# Side-chain preferences at a nanobody interface with a Lysobacter protein

The target is a secreted and surface protein from Lysobacter, or possibly one domain of it. Its binding site combines helices, strands and loops, and offers hydrophobic side chains, charged groups and exposed backbone.

Target sequence: MAPAGAMADSAARALPETAPKNLLEVAAAQGSFSIFCDSVERAGLTELLNGNGPFTAFIPIDAAFGKLPEGMLETLFRPENKSQLADVLYGHLVPKRKTVVEFERWDALKTVNGRNVAIQSVNKQVSFGTGKVMLPNIYSSNAVIHGIDRVNLPTN

The binder is a nanobody of 121 residues, with this starting sequence: EVQLVESGGGVVQPGGSLRLSCAASGFTIKNANMYWYRQAAGIERELIASIYFDGTTKYVDSVKGRFTISRDNSENTMYLQMNSLRAEDTGLYYCAAVDLARIDDDNDFYWGQGTLVTVSS

A model of the two together, with the target as the first chain:
């Protein structure tokens, strides 16, 4: 107790700038991104997403994975399909931080798998591809996170 | 200064082959996802092949089985081997890259100037 209190006092003078948690730490703490976090580990992308970024991450909530065709998540999680899972995850990452307000000026965003994903705003609801943004503007040290309600699958 | 320079384009008969190169400078490609795009006249640039930093490759259906993307990190160069070329493969071929270790405020994607491929009988 006393050592932790003493360290908190010393760190408190630096603590106004306590480094915010990175994208993966923030996603894990949200409670609704557990399948995404597992996906990142299975795809071997943990070190990349712990890096400097910055990114915009359109993270499907756990319920979004439940909307995939029967058996598809299980198939993507097989070790032999690691590269296919990575391609899916790259389709949810955009370079640079972008808040939801910025999406009104864009028809599409190019993801790190090289494909464009459409941005639509209908009745004040923003969609990224097939997924509606349900949890916008979650900030982290290396990314802005937007929780979406569907998994976007790469075409071809 | 970051630069991508394509080479290897030219005129070839249907059924022929070409090998494109994309030489990178100003960054190392080992942490980059890299891409080939194709632009036919009057059409938007289309992604045709990708190679991720871990060596994973992806292709669109129209080139799958005919084109092979590869990279040589020691030469800092990406390649596209194009076999069984068809008239519809005619276009300007661009390489592109995202350096996942260092995203740049000025550029999110780096682009080459393009190399022209003409497939004609």

Numbering is sequential along each chain and follows no antibody scheme. All structures and binding outcomes described here are computed, not measured.

At the outset, the binder's CDR1 and nearby framework meet target V112 to G114, and its CDR2 lies against the helical target residues S83, D87 and Y90. CDR3 reaches from target L48 and P54 across to P95, K96 and K110. Each trial mutates the parent, the best design so far, and is compared with it.

## CDR3 and its flanking contacts

If the binder is given I103V, it will likely bind the target no differently. Isoleucine rests against target G53, P54 and P95. The shorter valine keeps these partners, touches target K96 and forms a backbone-to-backbone hydrogen bond with target G53. Either branched side chain appears to suit this surface, and the parent is retained.

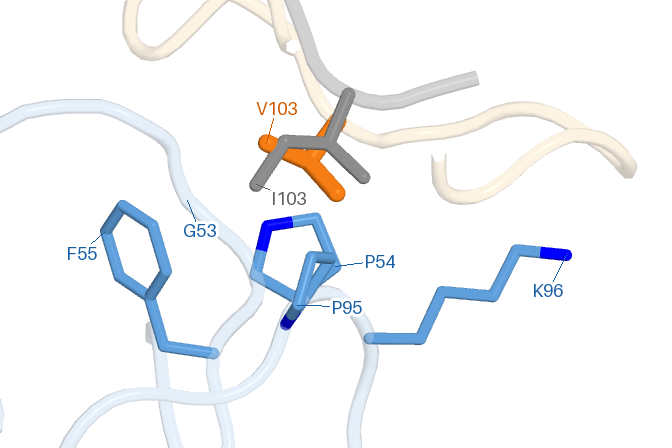
I103V beside target G53, P54 and P95, with the old side chain gray, the new one orange and target residues blue. In every panel, a dashed line is a polar contact in that particular model; the description keeps to bonds found in a majority of the models.

The D108L/F109Q variant is predicted to be a far weaker binder than the parent. Binder D108 originally lies against target P95 and K96, and binder F109 against target P95 and K110, but the variant cannot be placed reliably. Removing an acid beside a lysine and removing a ring from a proline are both plausible costs.

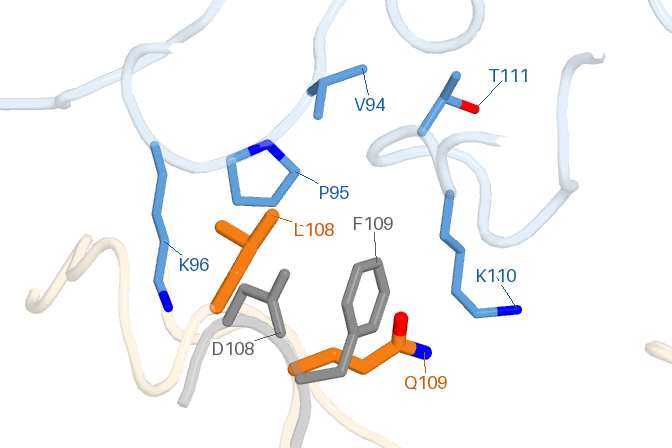
D108L/F109Q laid onto the parent's pose, near target P95, K96 and K110.

Carrying K58Y/F109Y, the binder is expected to bind much worse than the parent. Binder K58 touches target D87 in the parent, while F109 occupies the target's P95/K110 patch. With tyrosines at both positions, no dependable binding arrangement emerges. The bulky ring at 58, the added hydroxyl at 109, or both may be responsible.

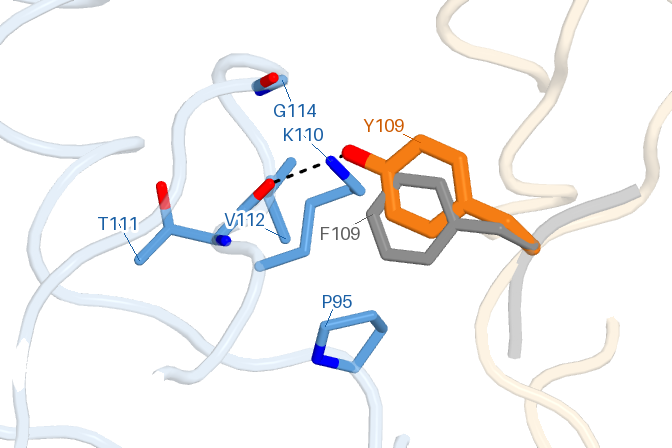
F109Y among target P95, K110, T111 and G114.

## Around target V112 and K96

Following N33Y, predicted binding is sharply reduced. The parent's asparagine hydrogen bonds to the backbone of target V112, whereas the mutant's position on the target is uncertain. A large aromatic ring probably does not fit where the compact amide sits.

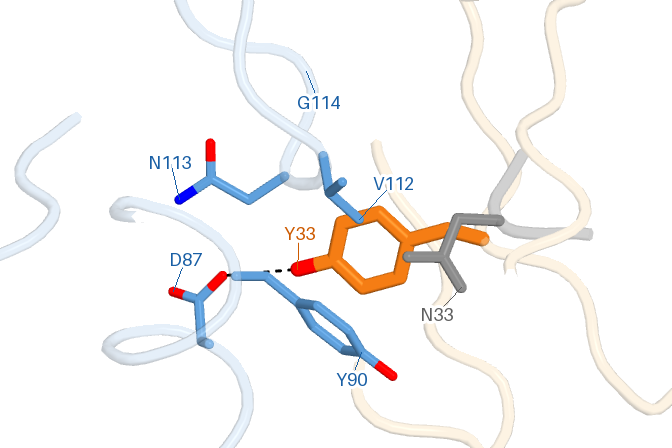
N33Y near target Y90, V112 and N113.

Were the binder to take on D104E/D105E, the expected result would be essentially no change in binding. In CDR3, position 104 only grazes target K96 with either acid, and position 105 keeps its backbone hydrogen bond to that lysine. Lengthening these side chains preserves charge and main chain, which may explain the tolerance.

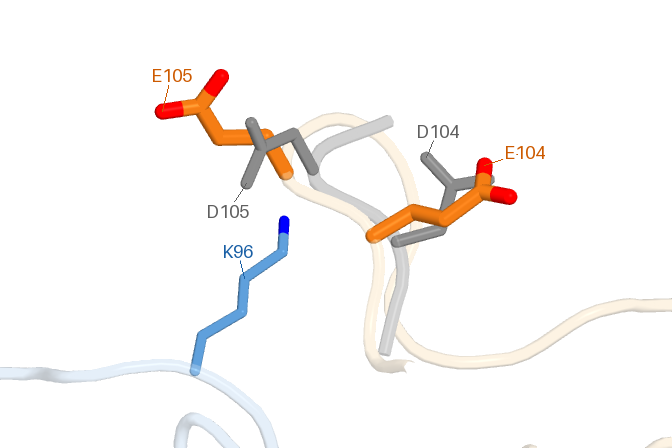
D104E/D105E beside target K96.

Following Y35T/Y52E, the modelled complex shows severely impaired binding. In the parent, Y35 hydrogen bonds to the backbone of target V112 and covers target N113 and G114. Binder Y52 hydrogen bonds to target D87 and leans on target Y90 and N113. The variant finds no convincing fit, perhaps because it loses both rings and brings a negative charge toward target D87.

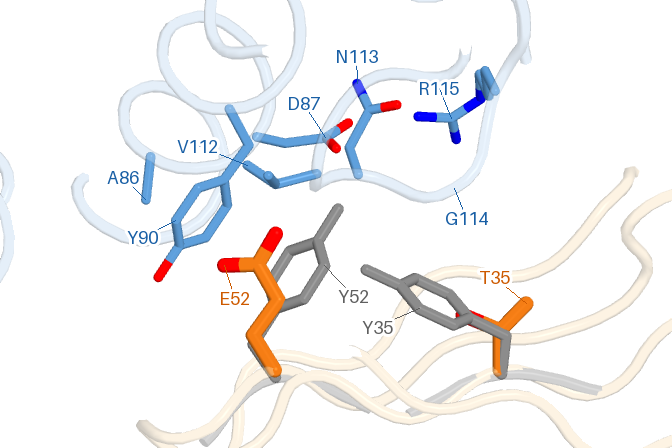
Y35T/Y52E laid onto the parent's pose, with target D87, Y90 and V112 to R115.

## Along the CDR3 loop

If the binder is given L100F/D105I, it is predicted to bind about as well as before. Phenylalanine keeps leucine's contacts with target L48 and V112 and adds target F55, while binder V98 settles against target P95. Position 105 loses its backbone bond to target K96 and merely brushes target P54. Gains and losses may cancel, or each may be small.

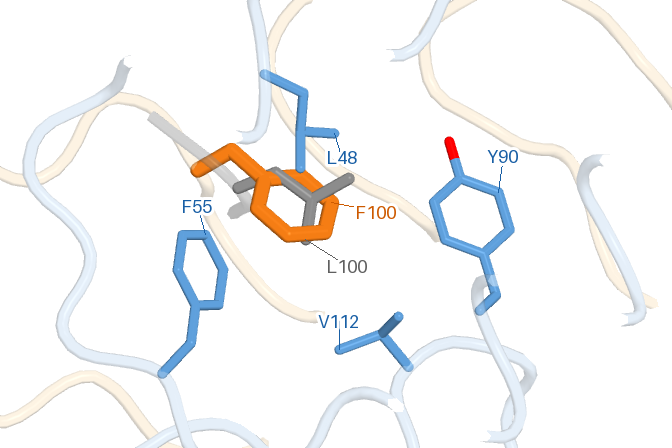
L100F among target L48, F55, Y90 and V112.

The A101S/D105I variant is computed to be neither stronger nor weaker than the parent. Binder position 101 hardly reaches target N52 as either residue, and position 105 again loses its bond to target K96. Binder V98 gains target P95, while binder I103 leaves target G53, P54 and P95. This stretch of loop seems able to rearrange at little net cost.

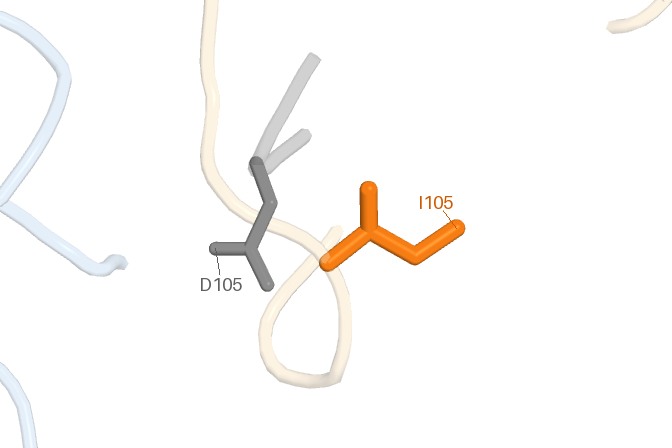
D105I with the old binder laid onto the new pose and no target residue close enough to be drawn.

Carrying D106Y/D108W, the binder is predicted to bind far worse than the parent. Binder D106 only skims target K96, whereas D108 sits against both P95 and K96 of the target. The variant has no trustworthy placement. Two large rings may crowd the loop, and they replace negative charges that would complement the lysine.

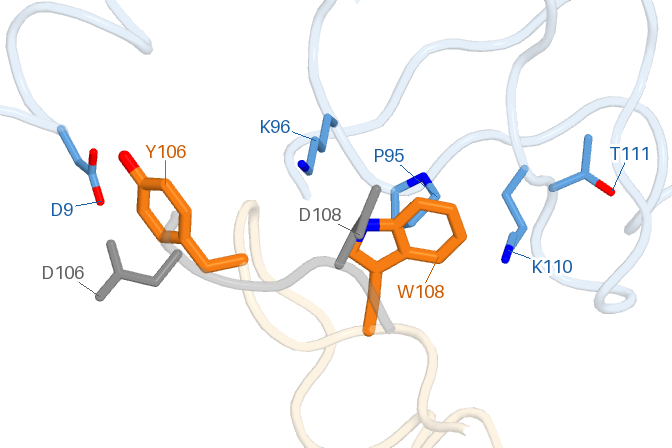
D106Y/D108W near target P95, K96 and K110.

## CDR2 and the helical face

Following K58I/D105E, predicted binding is enhanced, and this variant replaces the starting design as the parent. Binder I58 touches target D87 as the lysine did, and E105 keeps the backbone bond to target K96. These unchanged contacts do not explain the gain. The earlier neutral result with D104E/D105E hints at a role for K58I, but neither mutation is tested alone.

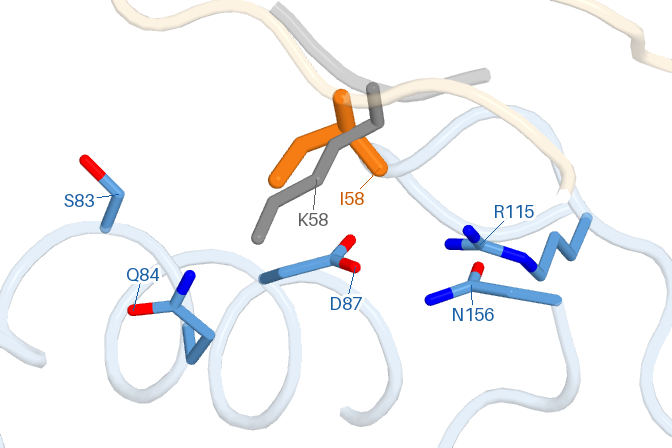
K58I near target S83, D87 and R115.

Were the new parent to take on Y52F, the modelled result would be a large loss of binding. The mutation removes only the hydroxyl that hydrogen bonds to target D87. Although a ring remains available for target Y90 and N113, the binder no longer adopts a credible pose. The hydroxyl therefore appears to be an anchor that aromatic packing alone cannot replace.

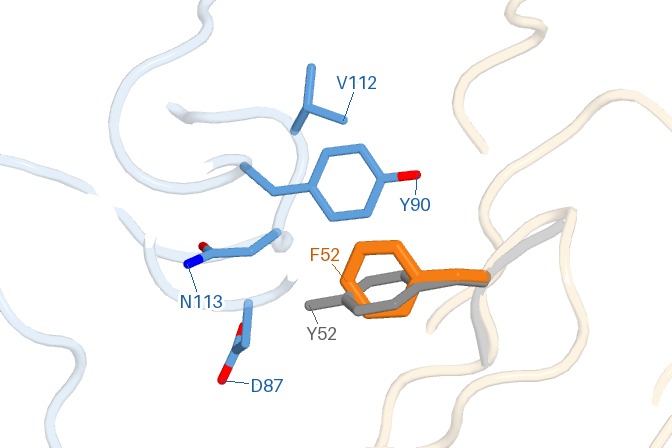
Y52F laid onto the parent's pose, beside target D87, Y90 and N113.

## CDR3 around target P95

Following I103Y/E105D, the complex is predicted to show impaired binding. In this parent, I103 contacts target G53, P54, F55, P95 and K96, whereas tyrosine rests on target N52 instead. Binder D105 forms a salt bridge with target R97 in place of the backbone bond to target K96. The loop apparently shifts, and the new ion pair seems not to repay what is lost.

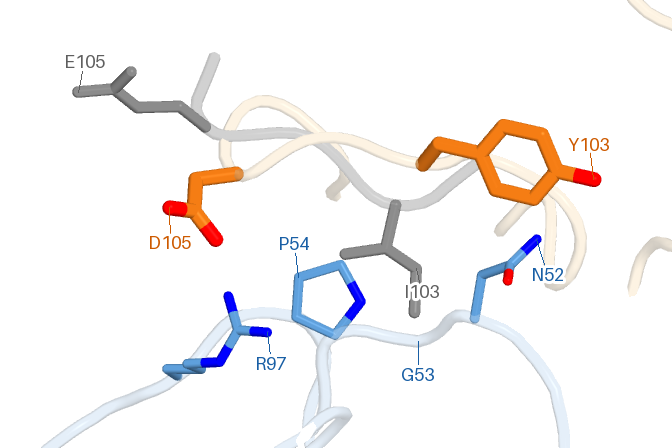
I103Y/E105D with the old binder laid onto the new pose, near target N52, P54 and R97.

If the binder is given N107L/F109Y, it is expected to bind the target much worse. Binder position 107 stays marginal, grazing target P95 instead of K96. Y109 retains the target's P95/K110 patch and adds hydrogen bonds to the backbone of target T111 and G114. However, binder N33 loses its bond to target V112, and E105 its bond to target K96. Accommodating the hydroxyl may displace the binder, although both trials containing F109Y include another mutation.

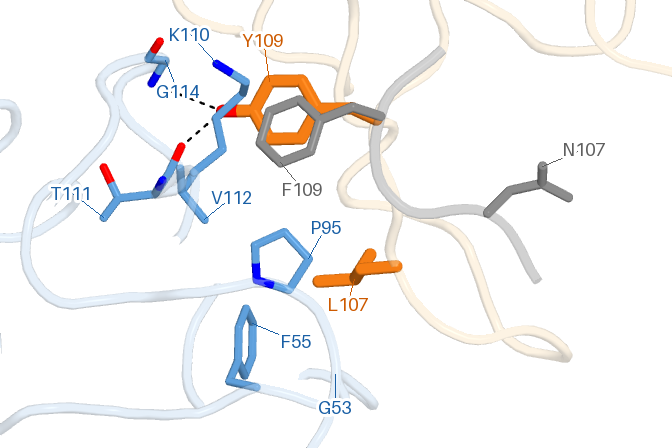
N107L/F109Y with target P95, K110, T111 and G114.

The V98L variant is predicted to be the stronger binder and becomes the parent. Valine scarcely reaches target P95, but leucine, one carbon longer, packs against both P95 and V112 of the target. Binder I58 gains target S83, L100 trades target V112 for F55, I103 releases target G53, and N33 loses its bond to target V112. Better filling of a hydrophobic gap probably outweighs these losses.

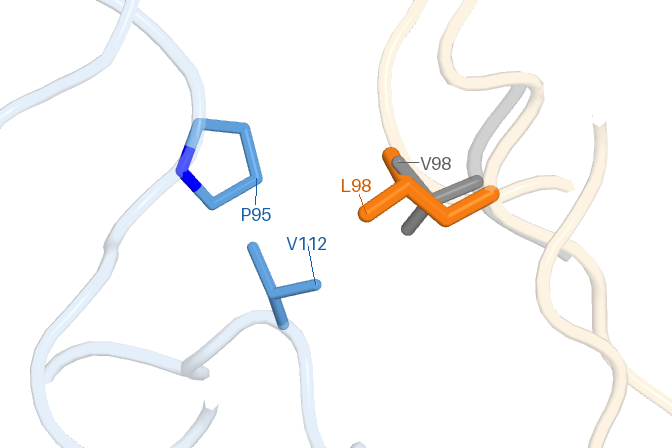
V98L beside target P95 and V112.

Carrying L98V/I103V, the binder is computed to bind worse than the parent. V98 still touches target P95 but not V112, and V103 gives up target F55 while bonding to the backbone of target G53. Binder N33 and L100 regain target V112, and binder V60 meets target N156. Because I103V alone was neutral in the starting design and V98L alone was beneficial, shortening position 98 is the likelier cause.

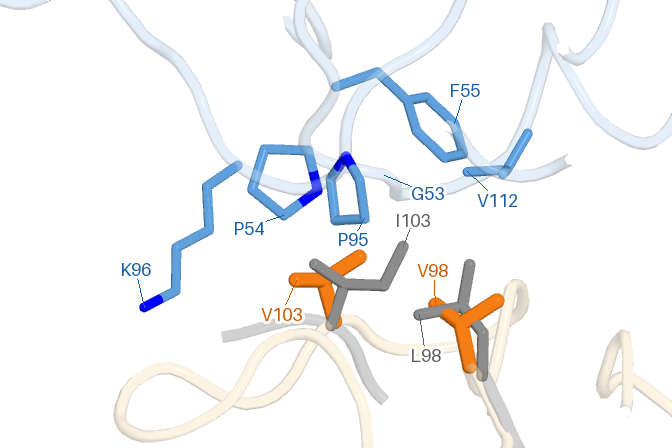
L98V/I103V among target G53, F55, P95 and V112.

## Contacts across the three CDRs

Following I58K/F109D, modelled binding is greatly reduced. The parent's I58 lies on target S83 and D87, and its F109 on target P95 and K110, but the variant has no well-defined bound position. Lysine at 58 was compatible with the starting pose, so suspicion falls on exchanging the ring for a small acid, though that change is not isolated.

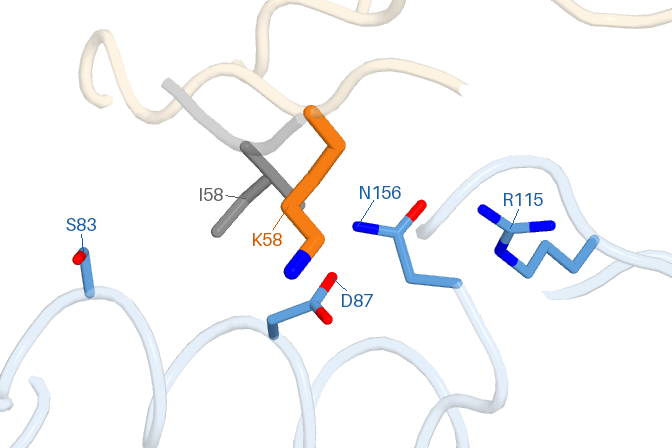
I58K near target S83, D87, R115 and N156.

Were the binder to take on N33G, the predicted result would be a large loss of binding. In this parent, N33 only lightly touches target Y90 and V112, and glycine makes no consistent contact. Binder F53 gains target L48, while I103 loses target F55. These small changes hardly explain the outcome. Since both tyrosine and glycine fare badly here, asparagine may help maintain the local shape of the binding surface.

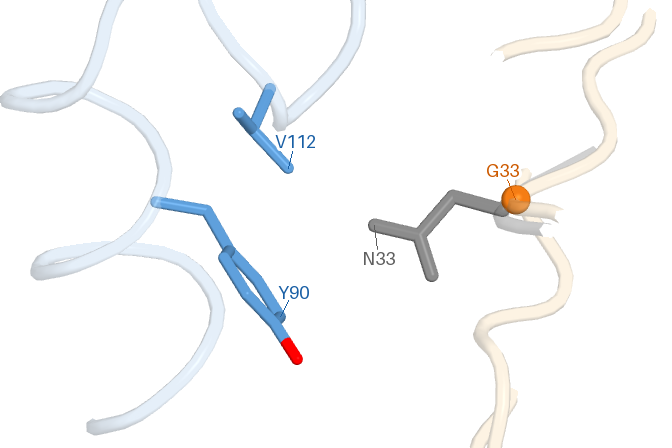
N33G beside target Y90 and V112.

## The interface as a whole

The best design carries K58I/V98L/D105E. It is predicted to bind far better than the starting nanobody, and its interface is modelled with confidence.

Final sequence: EVQLVESGGGVVQPGGSLRLSCAASGFTIKNANMYWYRQAAGIERELIASIYFDGTTIYVDSVKGRFTISRDNSENTMYLQMNSLRAEDTGLYYCAALDLARIDEDNDFYWGQGTLVTVSS

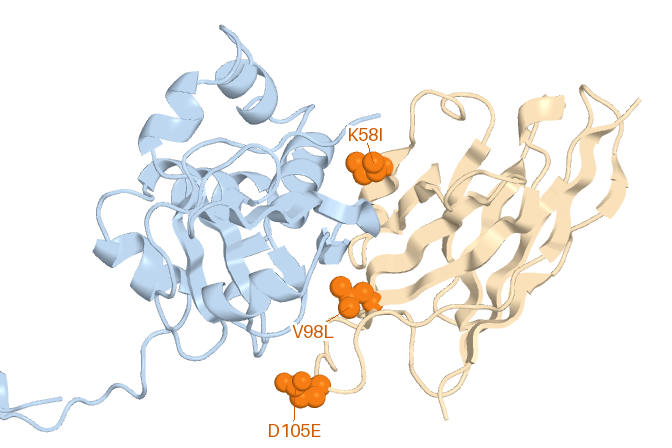
The final complex, with the target pale blue, the binder pale orange and side chains that differ from the start as orange spheres.

The predictions favor a binder that combines precisely placed polar groups with closely fitted hydrophobic ones. Binder Y52 needs its hydroxyl for target D87. Binder Y35 and Y37 bond to the target backbone at V112 and G114, although neither is tested alone. Asparagine is favored at binder position 33 despite its slight final contact.

In CDR3, the predictions favor leucine at 98 to span target P95 and V112, a hydrophobic residue at 100 for target L48 and F55, and a branched aliphatic residue at 103. They also support keeping F109 on target P95 and K110, and D108, which forms a salt bridge with target K96 in the final model. Binder I58 and E105 are supported as a pair, while positions 101, 104 and 105 appear comparatively tolerant.

The changes to avoid, on these predictions, are removing the hydroxyl at 52, placing tyrosine or glycine at 33, and shortening 98. Paired mutations also argue against bulky aromatics at 103, 106 or 108 and polar replacements at 109, even where they offer new hydrogen bonds.